# Mutating a minibinder against a YhcH/YjgK/YiaL family protein

Target, a YhcH/YjgK/YiaL family protein from Eubacteriales: MIYTDMEHLGRYRGITPALDTAIAYLLEHGLEGLTSGRNEVDGENVYINRFAYTTMPEAETAFEAHRLYADIHLLAEGEEYIGITPMERMTITGEDPATDGIDCTGETEALFPMEPGKVLIAFPEDAHRVKINRGGPCHVEKAVVKVRV

Starting binder, 94 residues: DEDDEDARAYAFRISRLARHVDPDYFAKLFREYVENNDDDLEDDNKDFLKALADIGEDSDKADFGKALADLAEEHEDQEDLLTDVLKKLGLDRF

The site on the target combined strand residues, including R38, F51, Y53, D96 and D103, with loop residues such as S36, E64, T99 and K131. The binder approached it mainly through helices 1, 2 and 5, the loop after helix 1, and its C-terminal tail. All structures and effects described here are model predictions, untested by experiment.

Each variant was made from, and compared with, the baseline: the best design up to that point, initially the starting binder.

## H20R

The binder was modified through H20R, and its predicted affinity fell. In helix 1, the histidine had rested against target E64 and hydrogen-bonded to it, while its backbone bonded to target K131. Arginine could in principle pair with E64, but the variant could not be placed reliably, leaving the loss unexplained. The histidine stayed.

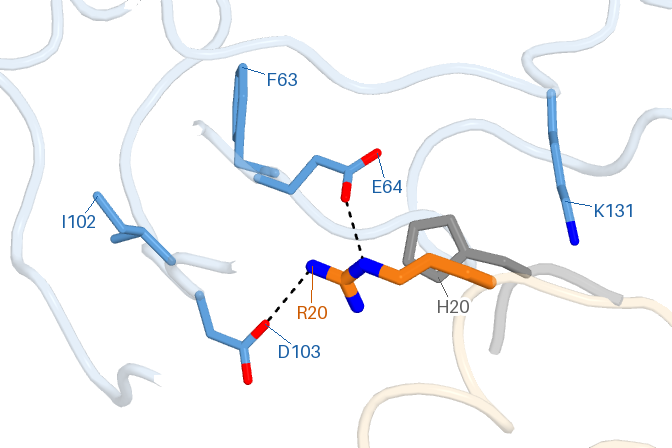
H20R near target E64, D103 and K131, with the old side chain gray, the new one orange and target residues blue. Only one of the repeated predictions is pictured each time, with dashes for its possible hydrogen bonds; some don't hold up in repeat predictions, and the text doesn't count them.

## R16E

R16E probably left the binder binding less tightly. This helix 1 arginine had formed a salt bridge with target D103, hydrogen-bonded to T99 and lain against G101. The variant had no dependable binding geometry, plausibly because glutamate would repel D103. It was discarded.

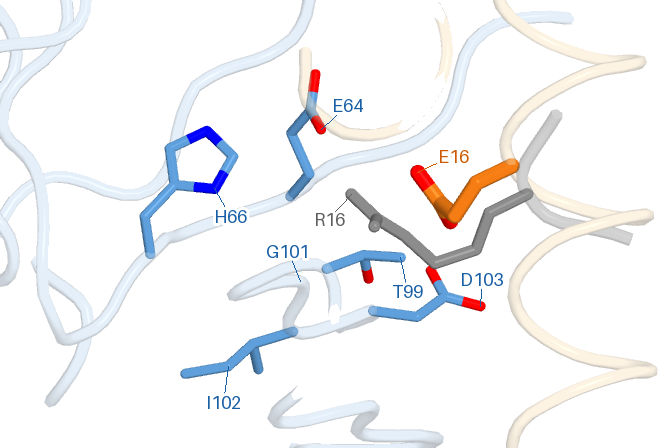
R16E beside target T99, G101 and D103.

## R16Q and Y25N

The R16Q/Y25N variant was predicted to bind worse than the baseline and was dropped. Glutamine removed the charge facing target D103, while asparagine removed the helix 2 ring that had covered target F51 and A52. With the variant's placement uncertain, either loss could have been responsible.

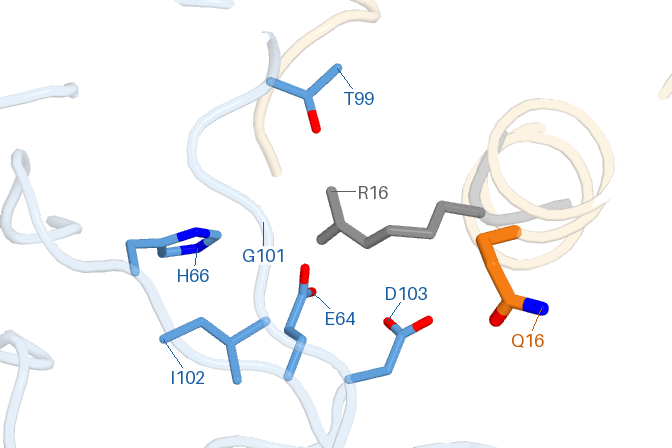
R16Q near target T99, G101 and D103.

## L89F

With L89F, computed affinity declined. The helix 5 leucine had only grazed target G37 and R38, and no clear arrangement emerged for its replacement. A rigid aromatic ring may have been hard to accommodate there. Leucine was kept.

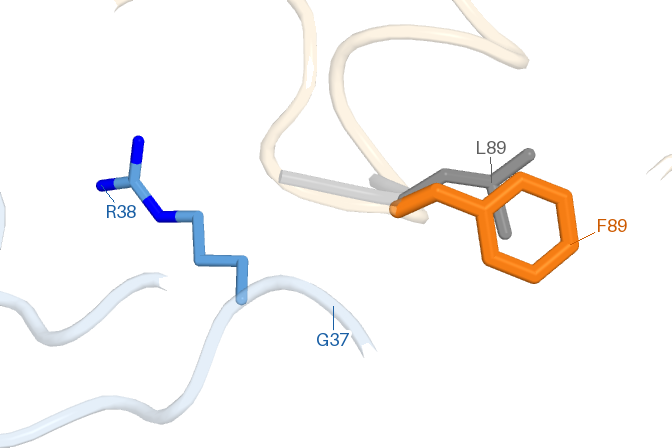
L89F next to target G37 and R38.

## K61R and D92M

Together, K61R and D92M probably weakened binding. K61, in helix 4, had brushed target T54 and M56, and D92, in the tail, had brushed target N49 and T99. Such faint contacts did not explain the result, and the variant's position was unresolved. Neither mutation was retained.

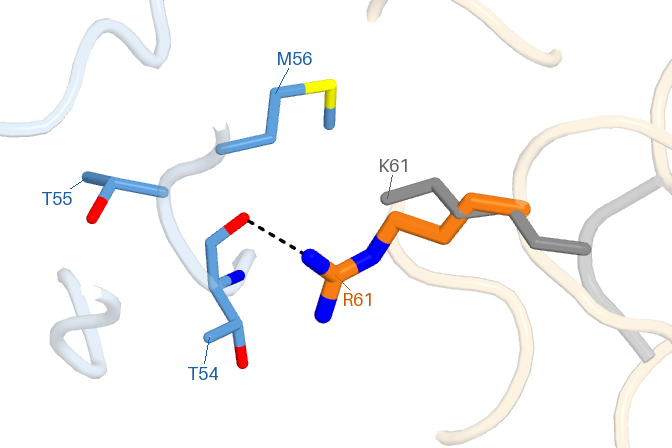
K61R near target T54 and M56.

## R13K and D22P

The modelled binding of the R13K/D22P variant was judged worse, with no trustworthy complex to inspect. R13, in helix 1, had formed a salt bridge with target D96. The loop residue D22 had lain against target Y53 and hydrogen-bonded to T54. Lysine preserves the charge with less reach, whereas proline cannot make aspartate's hydrogen bonds and restricts the backbone. Either might have mattered, and both were dropped.

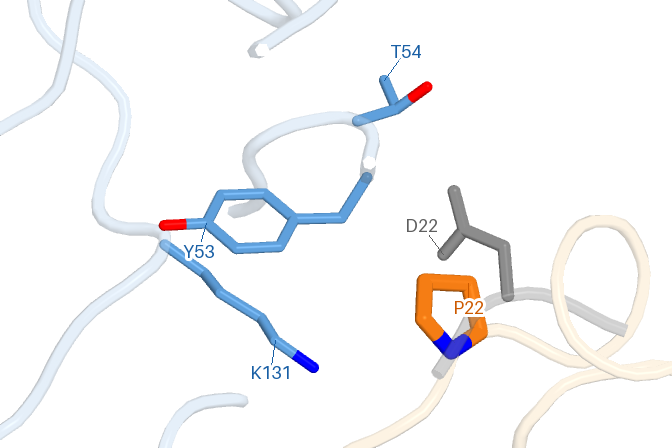
D22P beside target Y53, T54 and K131.

## R16L

R16L lowered the predicted affinity and was rejected. Leucine could offer neither the salt bridge to target D103 nor the hydrogen bond to T99, and the model found no settled fit. Alongside the glutamate and glutamine variants, this suggested that position 16 needed a long, positively charged side chain.

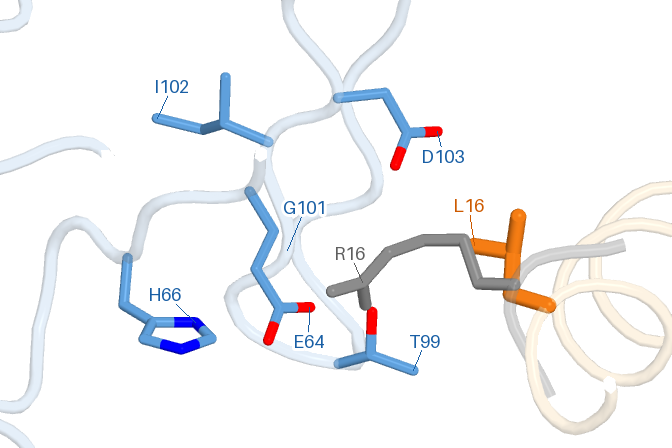
R16L near target T99, G101 and D103.

## V21M and L89F

V21M with L89F probably loosened binding, so the baseline stood. V21, just after helix 1, had made only glancing contact with target K131, as L89 had with target G37 and R38. The variant's orientation was unclear. Since L89F had also fared worse alone, little could be learned about methionine.

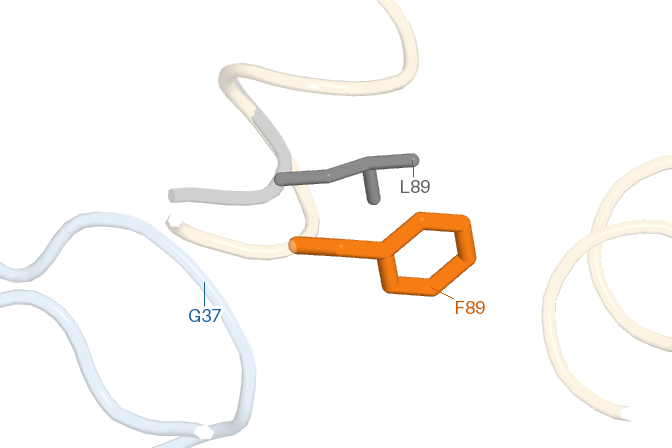
L89F beside target G37.

## F12N and G90L

Against the baseline, the F12N/G90L variant was computed to bind worse and was set aside. F12, in helix 1, had rested on target G94, where the lack of a side chain lets a ring approach the backbone. G90, in the tail, had skirted target G37, R38, N49 and F51. No reliable complex showed whether losing the ring or enlarging the glycine was at fault.

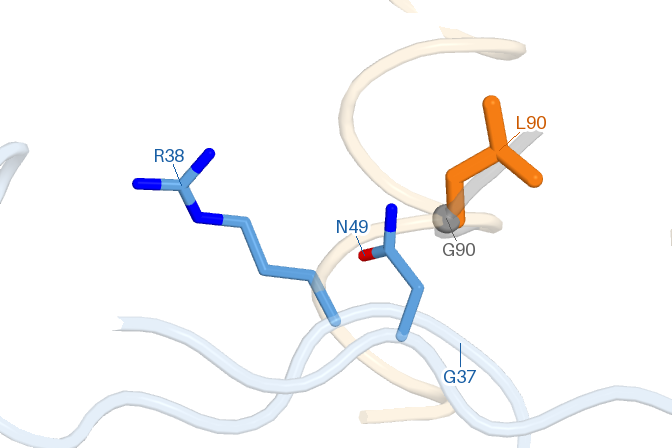
G90L near target G37, R38 and N49, with the variant laid onto the earlier design's pose.

## K61D and A62P

When helix 4 was altered through K61D and A62P, predicted affinity held roughly steady. K61 had only skimmed target T54 and M56, and A62 had no lasting target contact. Their peripheral location might explain the tolerance of a charge reversal and a proline, although the variant's placement was doubtful. The baseline was unchanged.

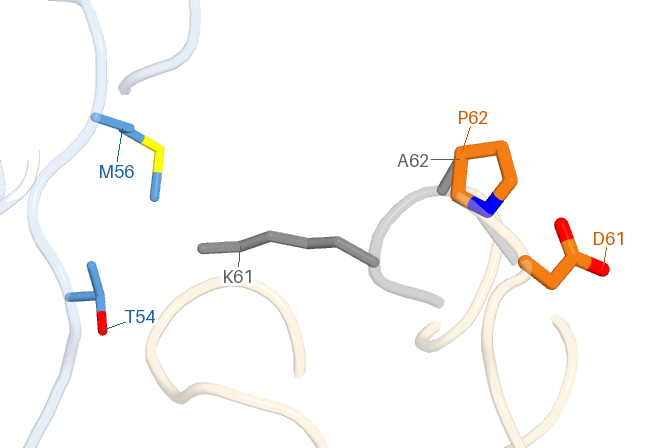
K61D and A62P near target T54 and M56, with the variant laid onto the earlier design's pose.

## A9V and L89Q

A9V and L89Q probably left binding about as tight as before. In helix 1, valine lost alanine's slight contact with target D96. Q89 grazed target G37 and R38 much as leucine had, and binder R93 came to rest against target Y69. Position 89 apparently did not require a hydrophobic residue, but neither mutation was carried forward.

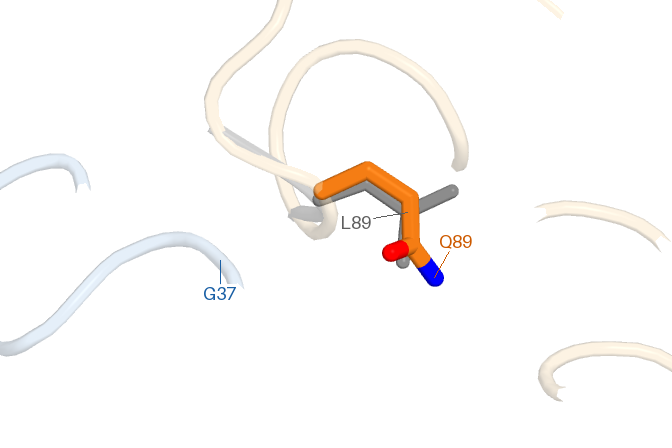
L89Q beside target G37.

## A9K and Y25Q

The A9K/Y25Q variant was judged worse in predicted binding and was not kept. Lysine introduced a positive charge where A9 had brushed target D96, and glutamine removed the ring over target F51 and A52. The complex was poorly defined. Both variants lacking Y25 had now fared worse, hinting that the ring mattered, though each carried another mutation.

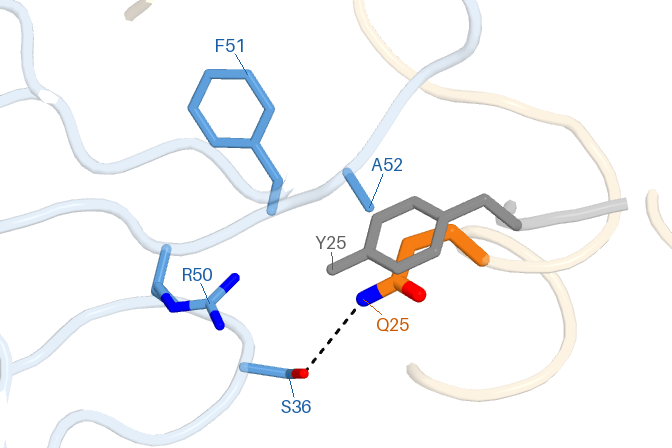
Y25Q near target S36, F51 and A52.

## R19D and R93H

After R19D and R93H were introduced, computed affinity dropped, and both were discarded. R19, in helix 1, had formed a salt bridge with target D103. R93, in the tail, had hydrogen-bonded to target Y47 and lain along T99 and D100. Repulsion between D19 and target D103 was a plausible cause, but neither mutation was isolated and no credible geometry emerged.

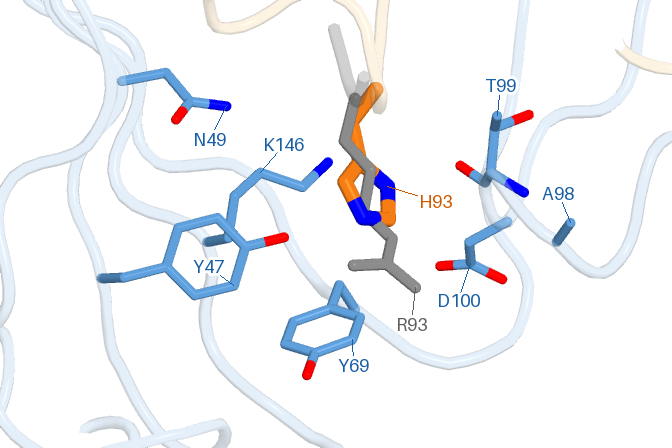
R93H near target Y47, N49, T99 and D100.

## H20T and D22E

H20T and D22E probably left the binder holding the target less tightly. Threonine may have been too short to reach target E64, while the longer glutamate may have disturbed the hydrogen bonds to target T54. The variant could not be positioned well enough to tell, and it was abandoned.

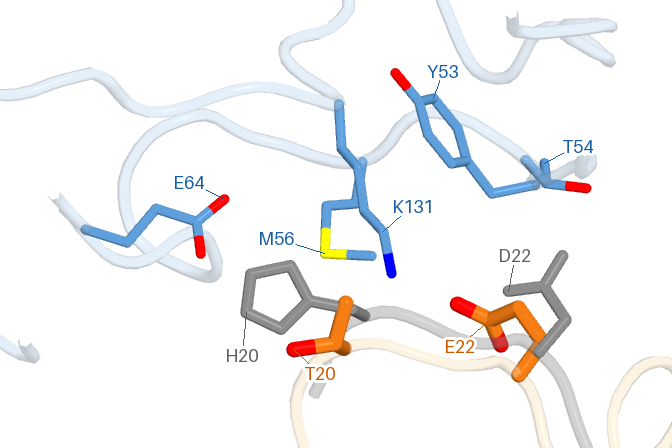
H20T and D22E near target Y53, T54, E64 and K131.

## L29E

The L29E variant was predicted to bind far better and became the baseline. In helix 2, leucine had only brushed target S36, whereas glutamate hydrogen-bonded to it. A carboxylate suits a serine hydroxyl, and this bond may have helped anchor the helix.

The interface also shifted elsewhere. Binder D22 gained a salt bridge with target K131, and binder R93 bonded to the backbone of target A98. Hydrogen bonds were lost between the binder's R19 backbone and target K131, binder H20 and target E64, and binder D22 and the side chain of target T54. The large gain may therefore have reflected this wider adjustment too.

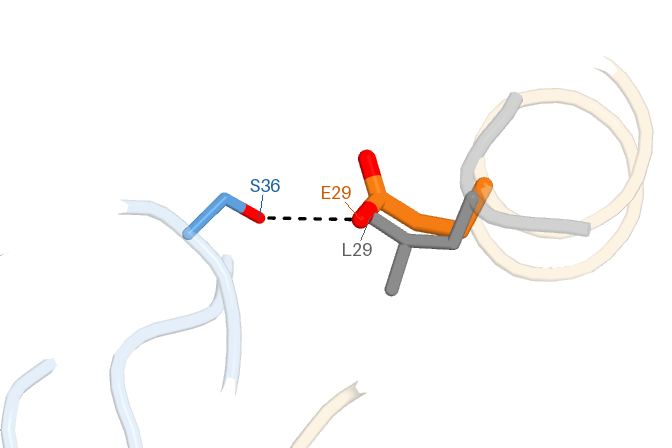
L29E beside target S36.

## K88D and F94R

Adding K88D and F94R to the E29 baseline reduced predicted affinity. In helix 5, D88 kept the backbone-to-backbone hydrogen bond with target R38. The terminal R94 still lay against target F51 and kept its backbone bond to H66, but lost the one to K146. Binder R93 gained contact with target D100. Phenylalanine may have suited the aromatic F51 better, although K88D could also have contributed. Both mutations were rejected.

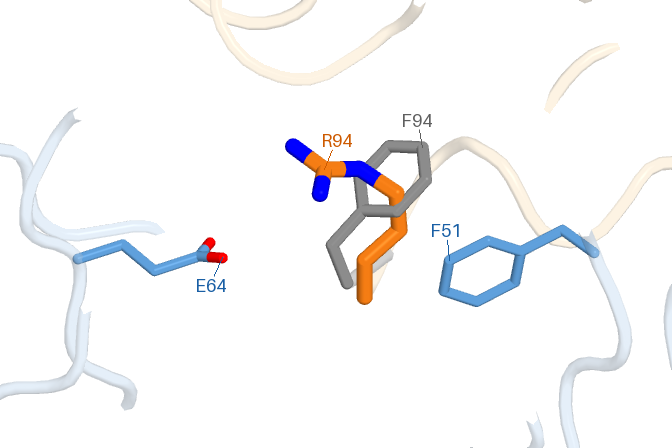
F94R near target F51 and E64.

## H20R and R93G

On the E29 baseline, H20R and R93G probably tightened binding, and both were kept. R20 preserved the histidine's contact with target E64 and backbone bond to K131, and added salt bridges with E64 and D103. G93 gave up the arginine's contacts with target A98 and T99 and its backbone bond to N49, merely skimming N49 and E64.

Binder K87 left target R38, a like charge, and its salt bridge with E44, bonding instead to the backbone of A98. Binder D92 settled against target T99, and binder F12 against target G94.

H20R alone had fared worse in the starting binder, so its effect appeared to depend on context. E29, G93 or both may have let the arginine reach the acidic pair, but neither new mutation could be credited separately.

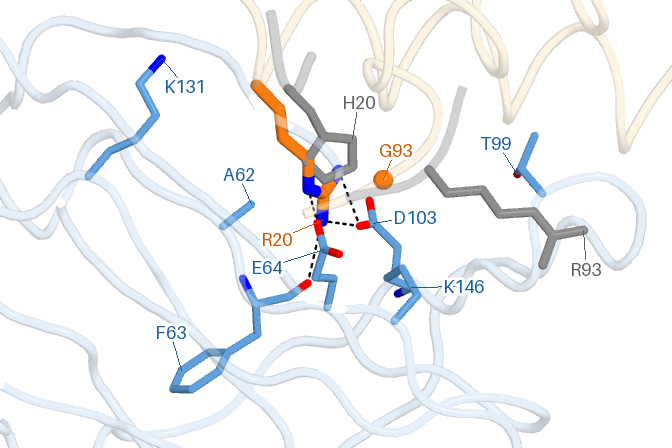
H20R and R93G near target E64, T99, D103 and K131.

## The final design

The best design carried H20R, L29E and R93G. It was predicted to bind far better than the starting binder, with a confidently modelled interface.

Final sequence: DEDDEDARAYAFRISRLARRVDPDYFAKEFREYVENNDDDLEDDNKDFLKALADIGEDSDKADFGKALADLAEEHEDQEDLLTDVLKKLGLDGF

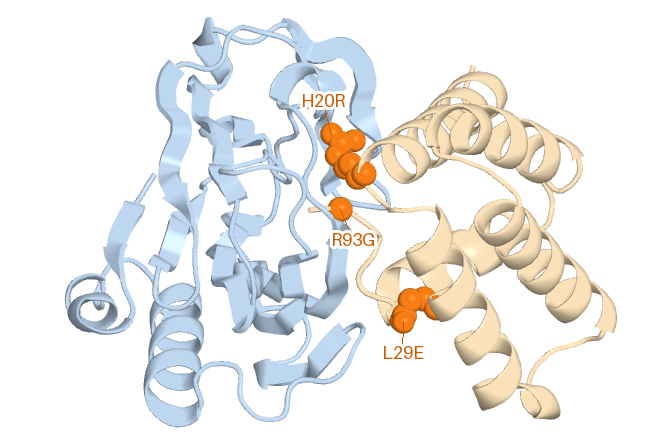
The final complex, with the target pale blue, the binder pale orange and the side chains that differ from the start as orange spheres.

## What the target wants from a binder

The predictions favored long, positive side chains on helix 1, facing the target's acidic residues: R13 at D96, R16 at T99 and D103, R19 at D103 and, in the final context, R20 between E64 and D103. They favored carboxylates farther along, with D22 at target T54 and K131, and E29 at target S36. L29E gave the clearest gain from a single mutation.

Aromatic residues completed the modelled interface: F12 over target G94, Y25 over target F51 and A52, and F94 against target F51, Y53 and V130. The evidence for these came only from contacts and paired mutations. Position 88 bonded to target R38 through its backbone, and position 93 could be glycine alongside R20 and E29.

The predictions disfavored replacing R16 with an acidic or neutral residue and placing phenylalanine at position 89. More tentatively, they argued against an acid at position 19, changes to D22, and polar replacements for the aromatic rings.